The target is dUTP diphosphatase from an unclassified Corynebacterium.

Target sequence: MRITITLDPGALPPRQATPGAAAHDLHALTDATILPGRVAKIHTGVHLGLPDHHHAYILSRSGLASGGVWVANAPGLIDPDYRGEICVLLYNSTNYKYQIAAGDRVAQLQLPRCLHPEFAVVDELDETVRGSRGFGSTGTGQAVTVR

Starting binder sequence: SSMAEAKARAKAIAKERGLDFDDFNVNAERDKNGNFHFFLYKDKDLYLLKLSGDKAELKKLEFVDEDDQ

Predicted starting complex, target first:
Amino acid sequence: MRITITLDPGALPPRQATPGAAAHDLHALTDATILPGRVAKIHTGVHLGLPDHHHAYILSRSGLASGGVWVANAPGLIDPDYRGEICVLLYNSTNYKYQIAAGDRVAQLQLPRCLHPEFAVVDELDETVRGSRGFGSTGTGQAVTVR
Amino acid sequence: SSMAEAKARAKAIAKERGLDFDDFNVNAERDKNGNFHFFLYKDKDLYLLKLSGDKAELKKLEFVDEDDQ
Repeated sequence: MRITITLDPGALPPRQATPGAAAHDLHALTDATILPGRVAKIHTGVHLGLPDHHHAYILSRSGLASGGVWVANAPGLIDPDYRGEICVLLYNSTNYKYQIAAGDRVAQLQLPRCLHPEFAVVDELDETVRGSRGFGSTGTGQAVTVR
Repeated sequence: SSMAEAKARAKAIAKERGLDFDDFNVNAERDKNGNFHFFLYKDKDLYLLKLSGDKAELKKLEFVDEDDQ
């Protein structure tokens, strides 16, 4: 599937961390400093042309989150008709100022496919082999006393 | 305490102060000191409720849209 984007001058396109990864890194467009206990709005310069029935989410990167810098508005839902710039609200929970350099990876973009099911309410669900099995015997084992 | 217990306490505290969790997009994080941070985001308003042991602090986080010139 092809997703169109536009980039403000100097912006980097979203980039997969590894082949087949579900998420793409978003990069800071400009330098920023986030003071302790404060939030900063980080511009990415990325605009998405999402197709109908497709949403995107903005998520924290685990490395930043473990260091105490969090995407405060995660998960940030991006509706399919949104064409504005993707911005990231980063909160600094540490006691030290945190420096963002242009090009730094500040969040992740995830594009899951959204299903639109019809729900049917039933009285009972199907029985399954897994749903009724716990630990224990896996068969009809029996003691054999054949001589 | 667990995140579920902290969230229940945070919901009660926020409601006492006029903020209903159900009205916001809520994000929860725990820092390395074990303090819980609940971010309440709606429209352009962002609130932080921080639980540190028995203490609770609720404040509105101010941020500037740097491209609004």

Every structure and outcome described here is a computed prediction, and none comes from a laboratory measurement.

The first round makes Asn25Arg, which is predicted to be beneficial as far as binding the target goes. Asn25, in the binder's first strand, has no lasting contact with the target, whereas the longer arginine just reaches the target's Pro75 and Leu77. The binder's Asn27 also gains a hydrogen bond to the backbone of target Ala72, so part of the benefit may be indirect. This variant becomes the reference, the best design so far, on which the next substitutions are made.

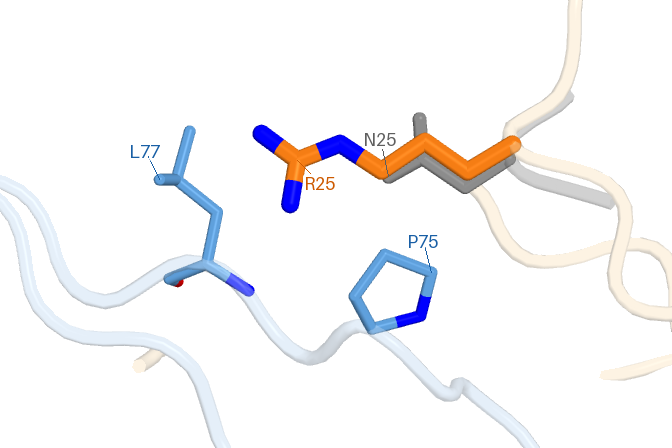
Asn25Arg beside target Pro75 and Leu77, with the old side chain in gray, the new one in orange and target residues in blue. Dashes in these pictures mark polar contacts in a single prediction; only those that persist from model to model count as bonds in the text.

Next comes Arg25Leu + Val64Gln + Asp65Tyr, and the expectation is that it weakens binding. Leu25 rests against the target's Asn73 and Pro75, while the binder's loop residues Gln64 and Tyr65 form new backbone-directed hydrogen bonds around target Thr33. However, Asp65's salt bridge to target Lys41 goes, as do the bond from binder Asn27 to target Ala72 and the contact of binder His37 with target Tyr91. The new contacts apparently fail to repay these losses, though no single substitution can be blamed.

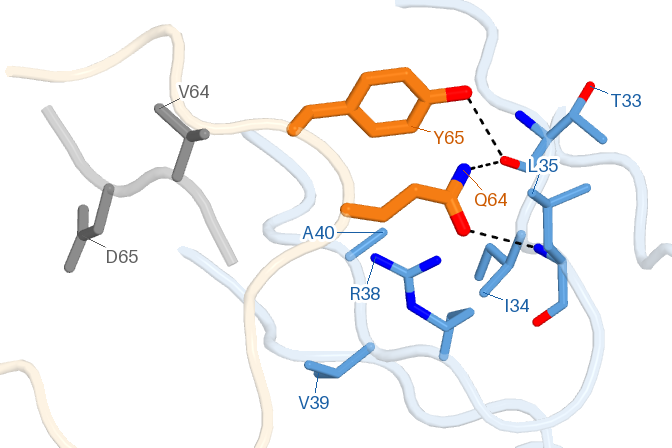
Val64Gln and Asp65Tyr near target Thr33, Ile34, Leu35, Arg38, Val39 and Ala40, with the old binder laid onto the new pose.

The His37Phe variant is expected to bind the target more tightly than the reference. In the binder's second strand, His37 lies against the target's Trp70 and Tyr91. Phenylalanine keeps both and extends to target Ser93. A less polar ring probably suits these aromatic neighbors, since it sheds water more cheaply on burial. Phe37 is carried forward.

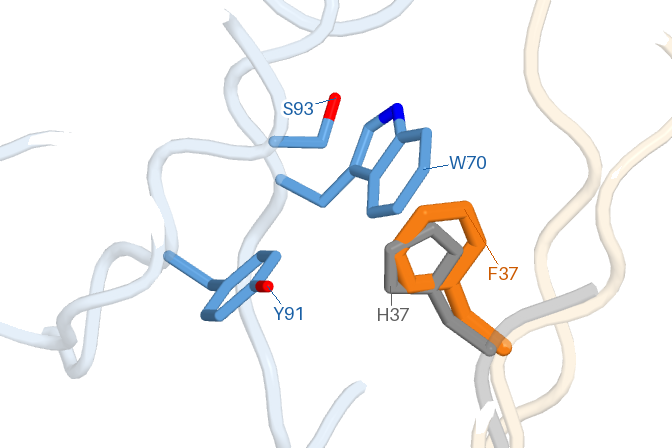
His37Phe with target Trp70, Tyr91 and Ser93.

Applied to this binder, Val26Ala is predicted to be detrimental. Val26, in the first strand, has no persistent target contact, and alanine only grazes target Ala74. Meanwhile the neighboring Asn27 loses its hydrogen bond to the target's Ala72. Valine favors strand geometry more than alanine does, so it may help by holding its neighbor in position.

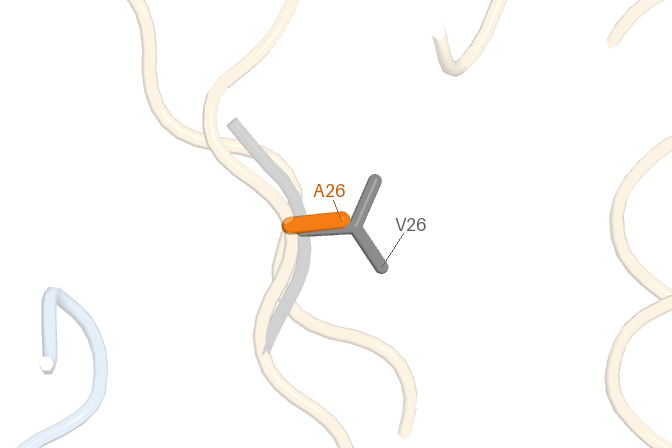
Val26Ala, with no target residue close enough to be drawn.

Phe63Tyr leaves predicted binding essentially where it was. Either ring at this binder loop position sits against the target's Val39 and Leu89. Tyrosine also touches target Lys41, while binder Lys59 loses a hydrogen bond to the backbone of target Gly37. The added hydroxyl seems to be tolerated without a net gain, and the reference keeps Phe63.

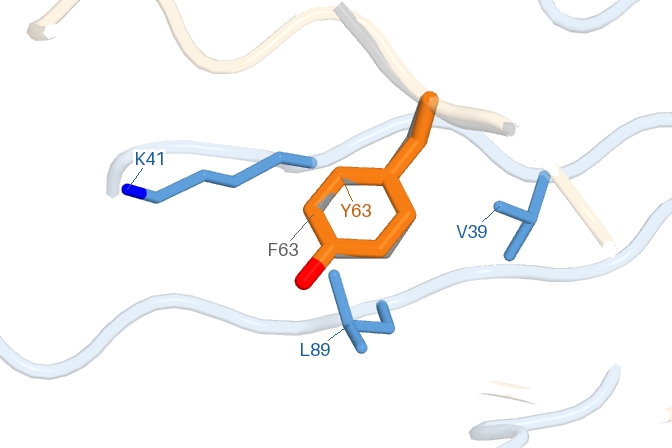
Phe63Tyr with target Val39, Lys41 and Leu89.

The binder bearing Glu62Lys is expected to hold the target less well than the reference. Glu62, in a loop, only brushes target Val39, and lysine brushes target Arg38 as well. Bringing a positive charge near that arginine may be unfavorable. The bond from binder Lys59 to target Gly37 also disappears, but the previous round lost it without evident cost.

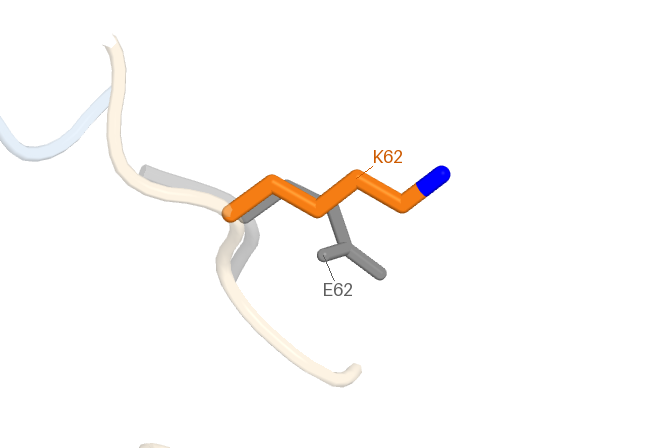
Glu62Lys, with no target residue close enough to be drawn.

For binding the target, Phe37Tyr + Phe63Tyr + Asp68Val is computed to be beneficial. Tyr37 keeps the contacts with target Trp70, Tyr91 and Ser93, and Tyr63 keeps those with target Val39 and Leu89. In the binder's tail, Val68 lightly touches target Lys41 and His43, where aspartate had no stable contact. Phe63Tyr was neutral alone, which points toward the other substitutions or their combination, but the contacts do not settle it. All three enter the reference.

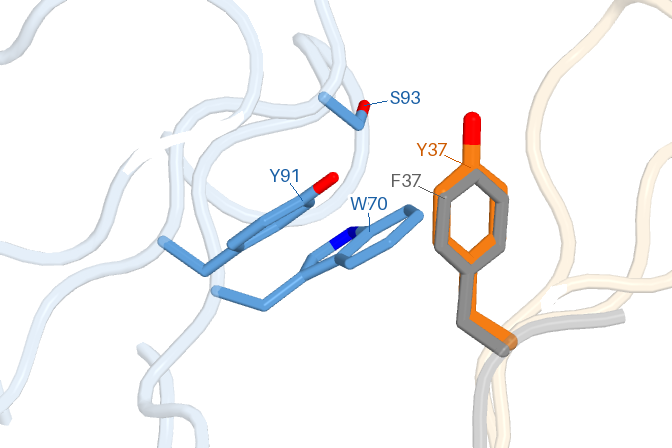
Phe37Tyr with target Trp70, Tyr91 and Ser93.

The next round tries Phe39Ile, which probably weakens binding, judging by the prediction. From the second strand, the binder's Phe39 spans the target's Trp70, Ala72 and Tyr91. Isoleucine retains the last two but misses Trp70, and binder Asp31 loses touch with that tryptophan too. A broad, flat ring seems to cover this patch in a way that a branched chain cannot. Phe39 stays.

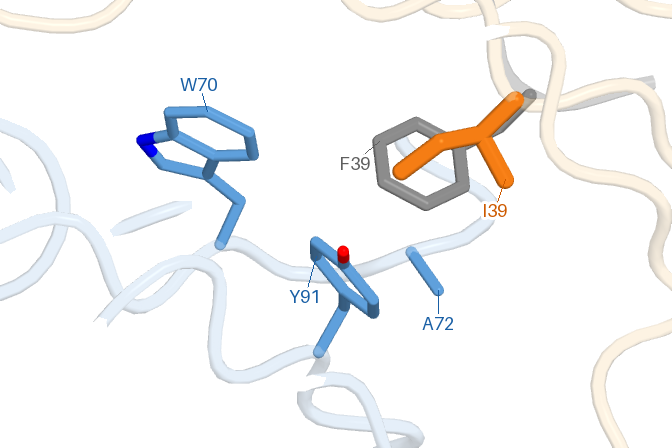
Phe39Ile with target Trp70, Ala72 and Tyr91.

The Glu29Leu + Glu62Val + Tyr63Phe variant is predicted to bind less tightly than the reference. Leu29, in the first strand, meets target Trp70 as glutamate did, Val62 still skims target Val39, and Phe63 has the same partners as tyrosine. Binder Val68 even settles against target Lys41. The contacts therefore do not explain the decline, although trading two glutamates for greasy side chains may cost favorable solvation or electrostatics.

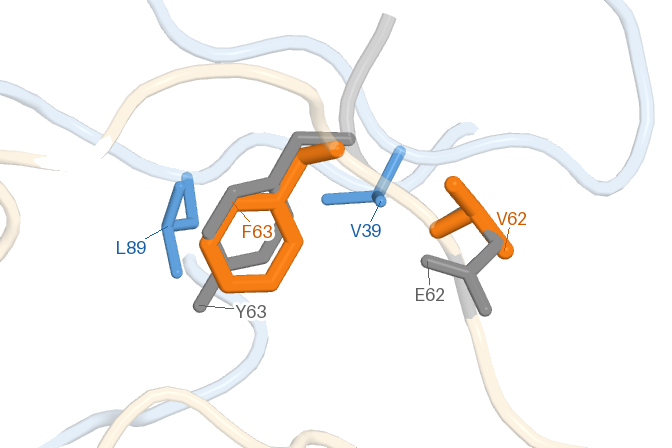
Tyr63Phe and Glu62Val with target Val39 and Leu89.

On this binder, Glu29Met + Phe39Leu + Val64Leu is predicted to be strongly detrimental. Met29 remains against target Trp70, and Leu64 makes only glancing contact, now with target Lys41 instead of Val39 and Ala40. Leu39, like isoleucine before it, fails to reach Trp70. Binder Asp31 also leaves Trp70, and binder Asn27 loses its bond to target Ala72. The missing ring is a plausible contributor, but its share cannot be separated from the others.

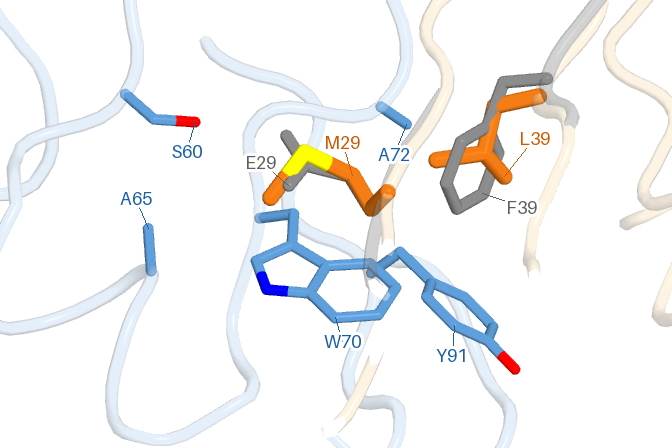
Phe39Leu and Glu29Met with target Ser60, Ala65, Trp70, Ala72 and Tyr91.

Arg30Asn moves predicted binding neither up nor down to any real degree. Arginine and asparagine at this first-strand position both make only marginal contact with target Trp70. The interface appears not to need the arginine's length or charge, and the reference is unchanged.

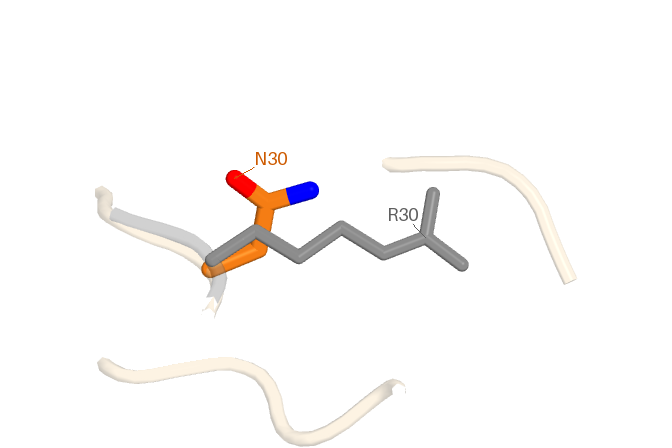
Arg30Asn, with no target residue close enough to be drawn.

With Leu61Ile, the binder is expected to stick to the target less well than the reference does. Leu61, in the fourth strand, lies against both Val39 and Tyr91 of the target, while isoleucine keeps only Val39. These side chains are isomers, so shape is the likely cause: branching nearer the backbone places the bulk where it no longer meets the tyrosine.

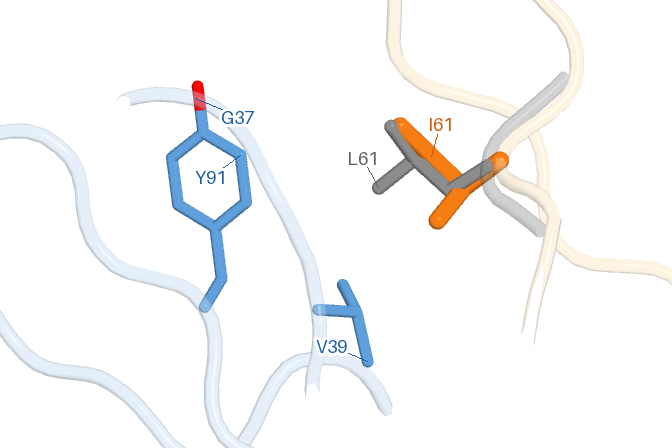
Leu61Ile with target Gly37, Val39 and Tyr91.

As far as modelled binding goes, Arg30Pro + Tyr41Ser is severely detrimental. The binder's Tyr41, in the second strand, leans on target Asn73, which the small serine scarcely reaches. Pro30 grazes target Trp70 as arginine did, but the adjacent Asp31 loses its contact there. Proline lacks a backbone amide hydrogen and often distorts strands, so a disturbed strand may compound the loss of the ring.

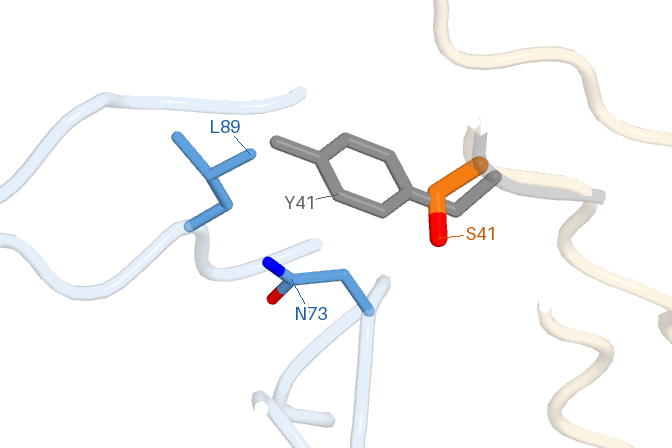
Tyr41Ser with target Asn73 and Leu89.

The prediction for Glu29Trp is that it weakens binding. The large indole keeps glutamate's contact with target Trp70 and adds target Ser60 and Ala65, while binder Asp65 forms a salt bridge with target Lys41. These gains do not explain the result. Every hydrophobic replacement of Glu29 has appeared in a poorer design, this one on its own, which suggests that a polar or acidic side chain suits the position.

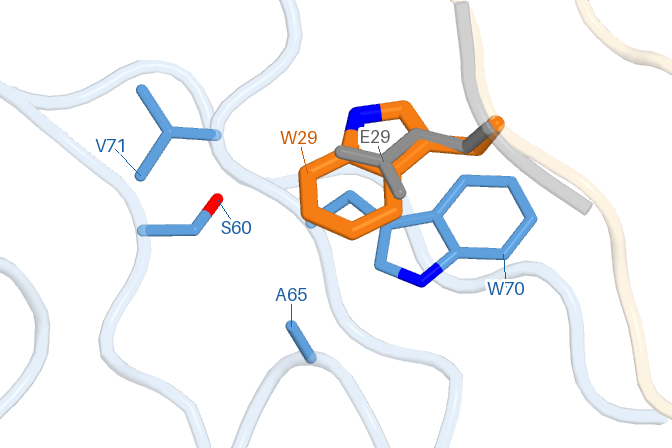
Glu29Trp with target Ser60, Ala65, Trp70 and Val71.

The Leu46Phe variant is likewise predicted to bind more weakly than the reference. Leu46, in the third strand, touches target Val39 and Ala72. Phenylalanine adds target Asn73, and the salt bridge from binder Asp65 to target Lys41 appears again. However, binder Leu61 loses target Tyr91, the same contact missing after Leu61Ile. The bigger ring may crowd its neighbors away from a more valuable partner.

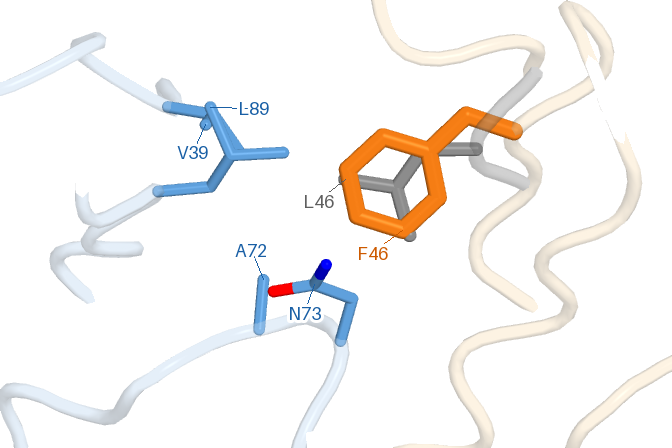
Leu46Phe with target Val39, Ala72, Asn73 and Leu89.

Applied to the reference, Phe39His is predicted to be highly detrimental. Where phenylalanine covered target Trp70, Ala72 and Tyr91, the variant cannot be placed on the target with any confidence, so its contacts are unknown. Histidine is aromatic but smaller and polar. Taken with the isoleucine and leucine variants, this suggests that binder position 39 needs a ring that is both broad and nonpolar.

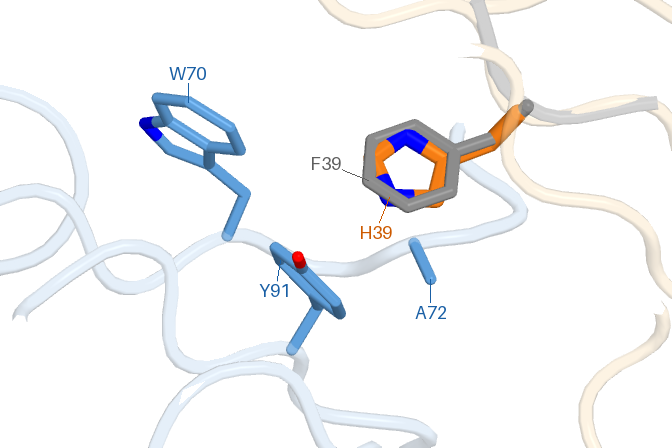
Phe39His with target Trp70, Ala72 and Tyr91, with the variant laid onto the earlier design's pose.

Arg30Asp + Tyr41Ser + Leu48Ala pushes predicted binding downward. Asp30 stays marginal to target Trp70, and Ser41 again hardly reaches target Asn73. In the third strand, Ala48 gives up leucine's contact with target Tyr91. Both truncations plausibly remove useful surface. The drop is smaller than with Arg30Pro + Tyr41Ser, which hints that proline did harm of its own there.

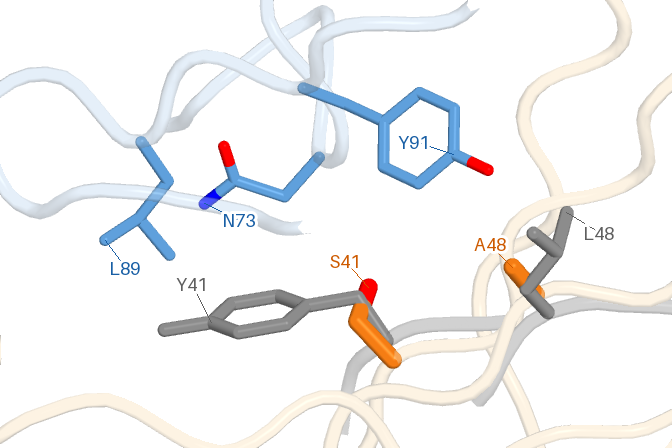
Tyr41Ser and Leu48Ala with target Asn73, Leu89 and Tyr91.

The binder bearing Val64Asp is expected to grip the target better than the reference. Valine in this loop only skims target Val39 and Ala40. Aspartate instead lies against target Lys41, forming a salt bridge and a backbone hydrogen bond with it. Binder Glu66 gains a backbone hydrogen bond to the same lysine, and binder Val68 closes against it. Charge pairing, which the earlier glutamine and leucine could not offer, probably anchors the loop. Asp64 joins the reference.

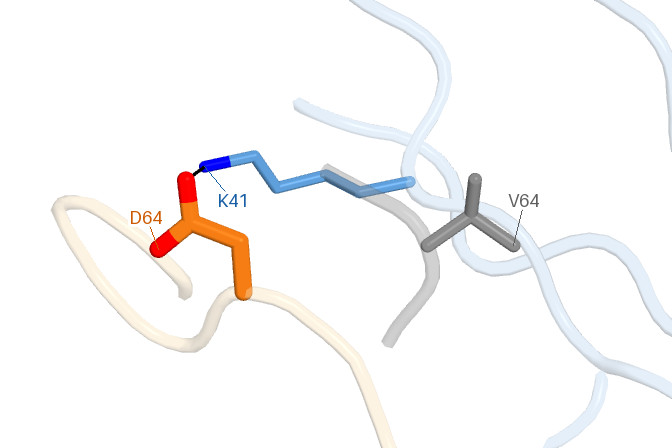
Val64Asp with target Lys41, with the old binder laid onto the new pose.

In terms of predicted binding, Asp67Asn + Gln69Leu is beneficial. In the binder's tail, Asn67 hydrogen-bonds to target Tyr82, as Asp67 did through a backbone bond. Leu69 gives up glutamine's bond to the backbone of target Cys87 but stays against target Ile78 and Tyr82, a largely nonpolar surface that may suit it better. Elsewhere, binder Arg25 gains a bond to the backbone of target Asn73, binder Leu46 leaves target Val39 and Ala72, and Asp64 loses its backbone bond to target Lys41. Neither substitution can be credited alone, and both are kept.

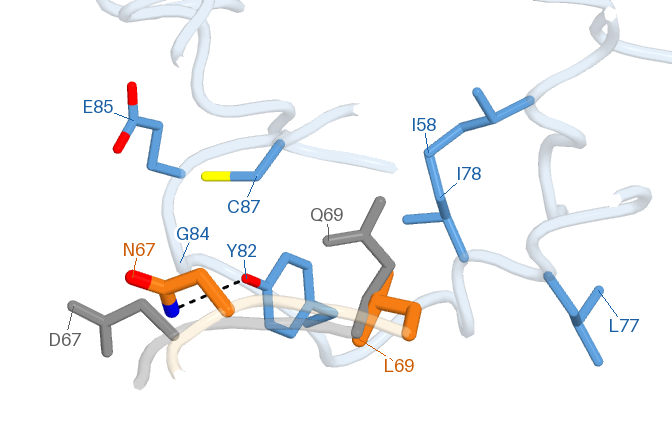
Gln69Leu and Asp67Asn with target Ile58, Leu77, Ile78, Tyr82, Gly84, Glu85 and Cys87.

That variant is the best design overall, carrying Asn25Arg + His37Tyr + Phe63Tyr + Val64Asp + Asp67Asn + Asp68Val + Gln69Leu. It is predicted to bind far better than the starting binder, through a confidently modelled interface.

Final binder sequence: SSMAEAKARAKAIAKERGLDFDDFRVNAERDKNGNFYFFLYKDKDLYLLKLSGDKAELKKLEYDDENVL

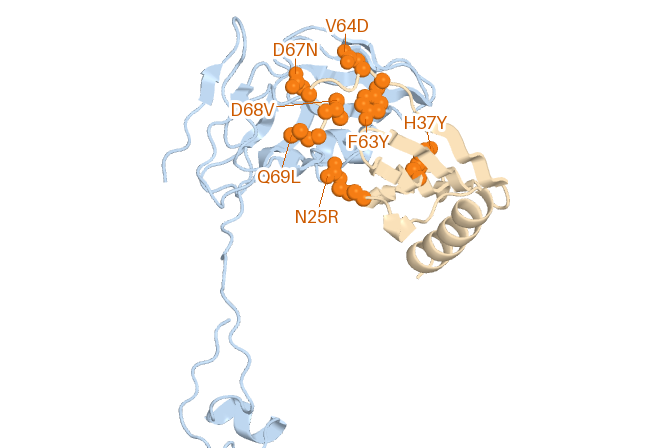
The whole final complex, with the target in pale blue, the binder in pale orange and the side chains that differ from the start as orange spheres.

The predictions favor a binder that covers the target's Trp70, Ala72, Tyr91 and Val39 with well-fitted aromatic and nonpolar side chains. On the binder, that means phenylalanine at 39, phenylalanine or tyrosine at 37 and 63, and leucine at 61. Leu48 against target Tyr91 and Tyr41 against target Asn73 also look worth keeping, although they were changed only in combinations.

Around that patch, the predictions favor Arg25 and Asn27 on the binder for hydrogen bonds to the target backbone at Val71, Ala72, Asn73 and Pro75, and glutamate at binder position 29 beside target Trp70. They also favor aspartate at binder position 64 to pair with target Lys41, and a tail in which Asn67 bonds to target Tyr82 while Leu69 covers target Ile78 and Tyr82.

They disfavor aliphatic or polar replacements for the binder's Phe39, extra bulk at 46, isoleucine at 61, hydrophobic residues at 29, lysine at 62, and substitutions that may unsettle the first strand, such as alanine at 26 or proline at 30. Added contacts alone are a poor guide, since several variants gain them and are still predicted to bind less well.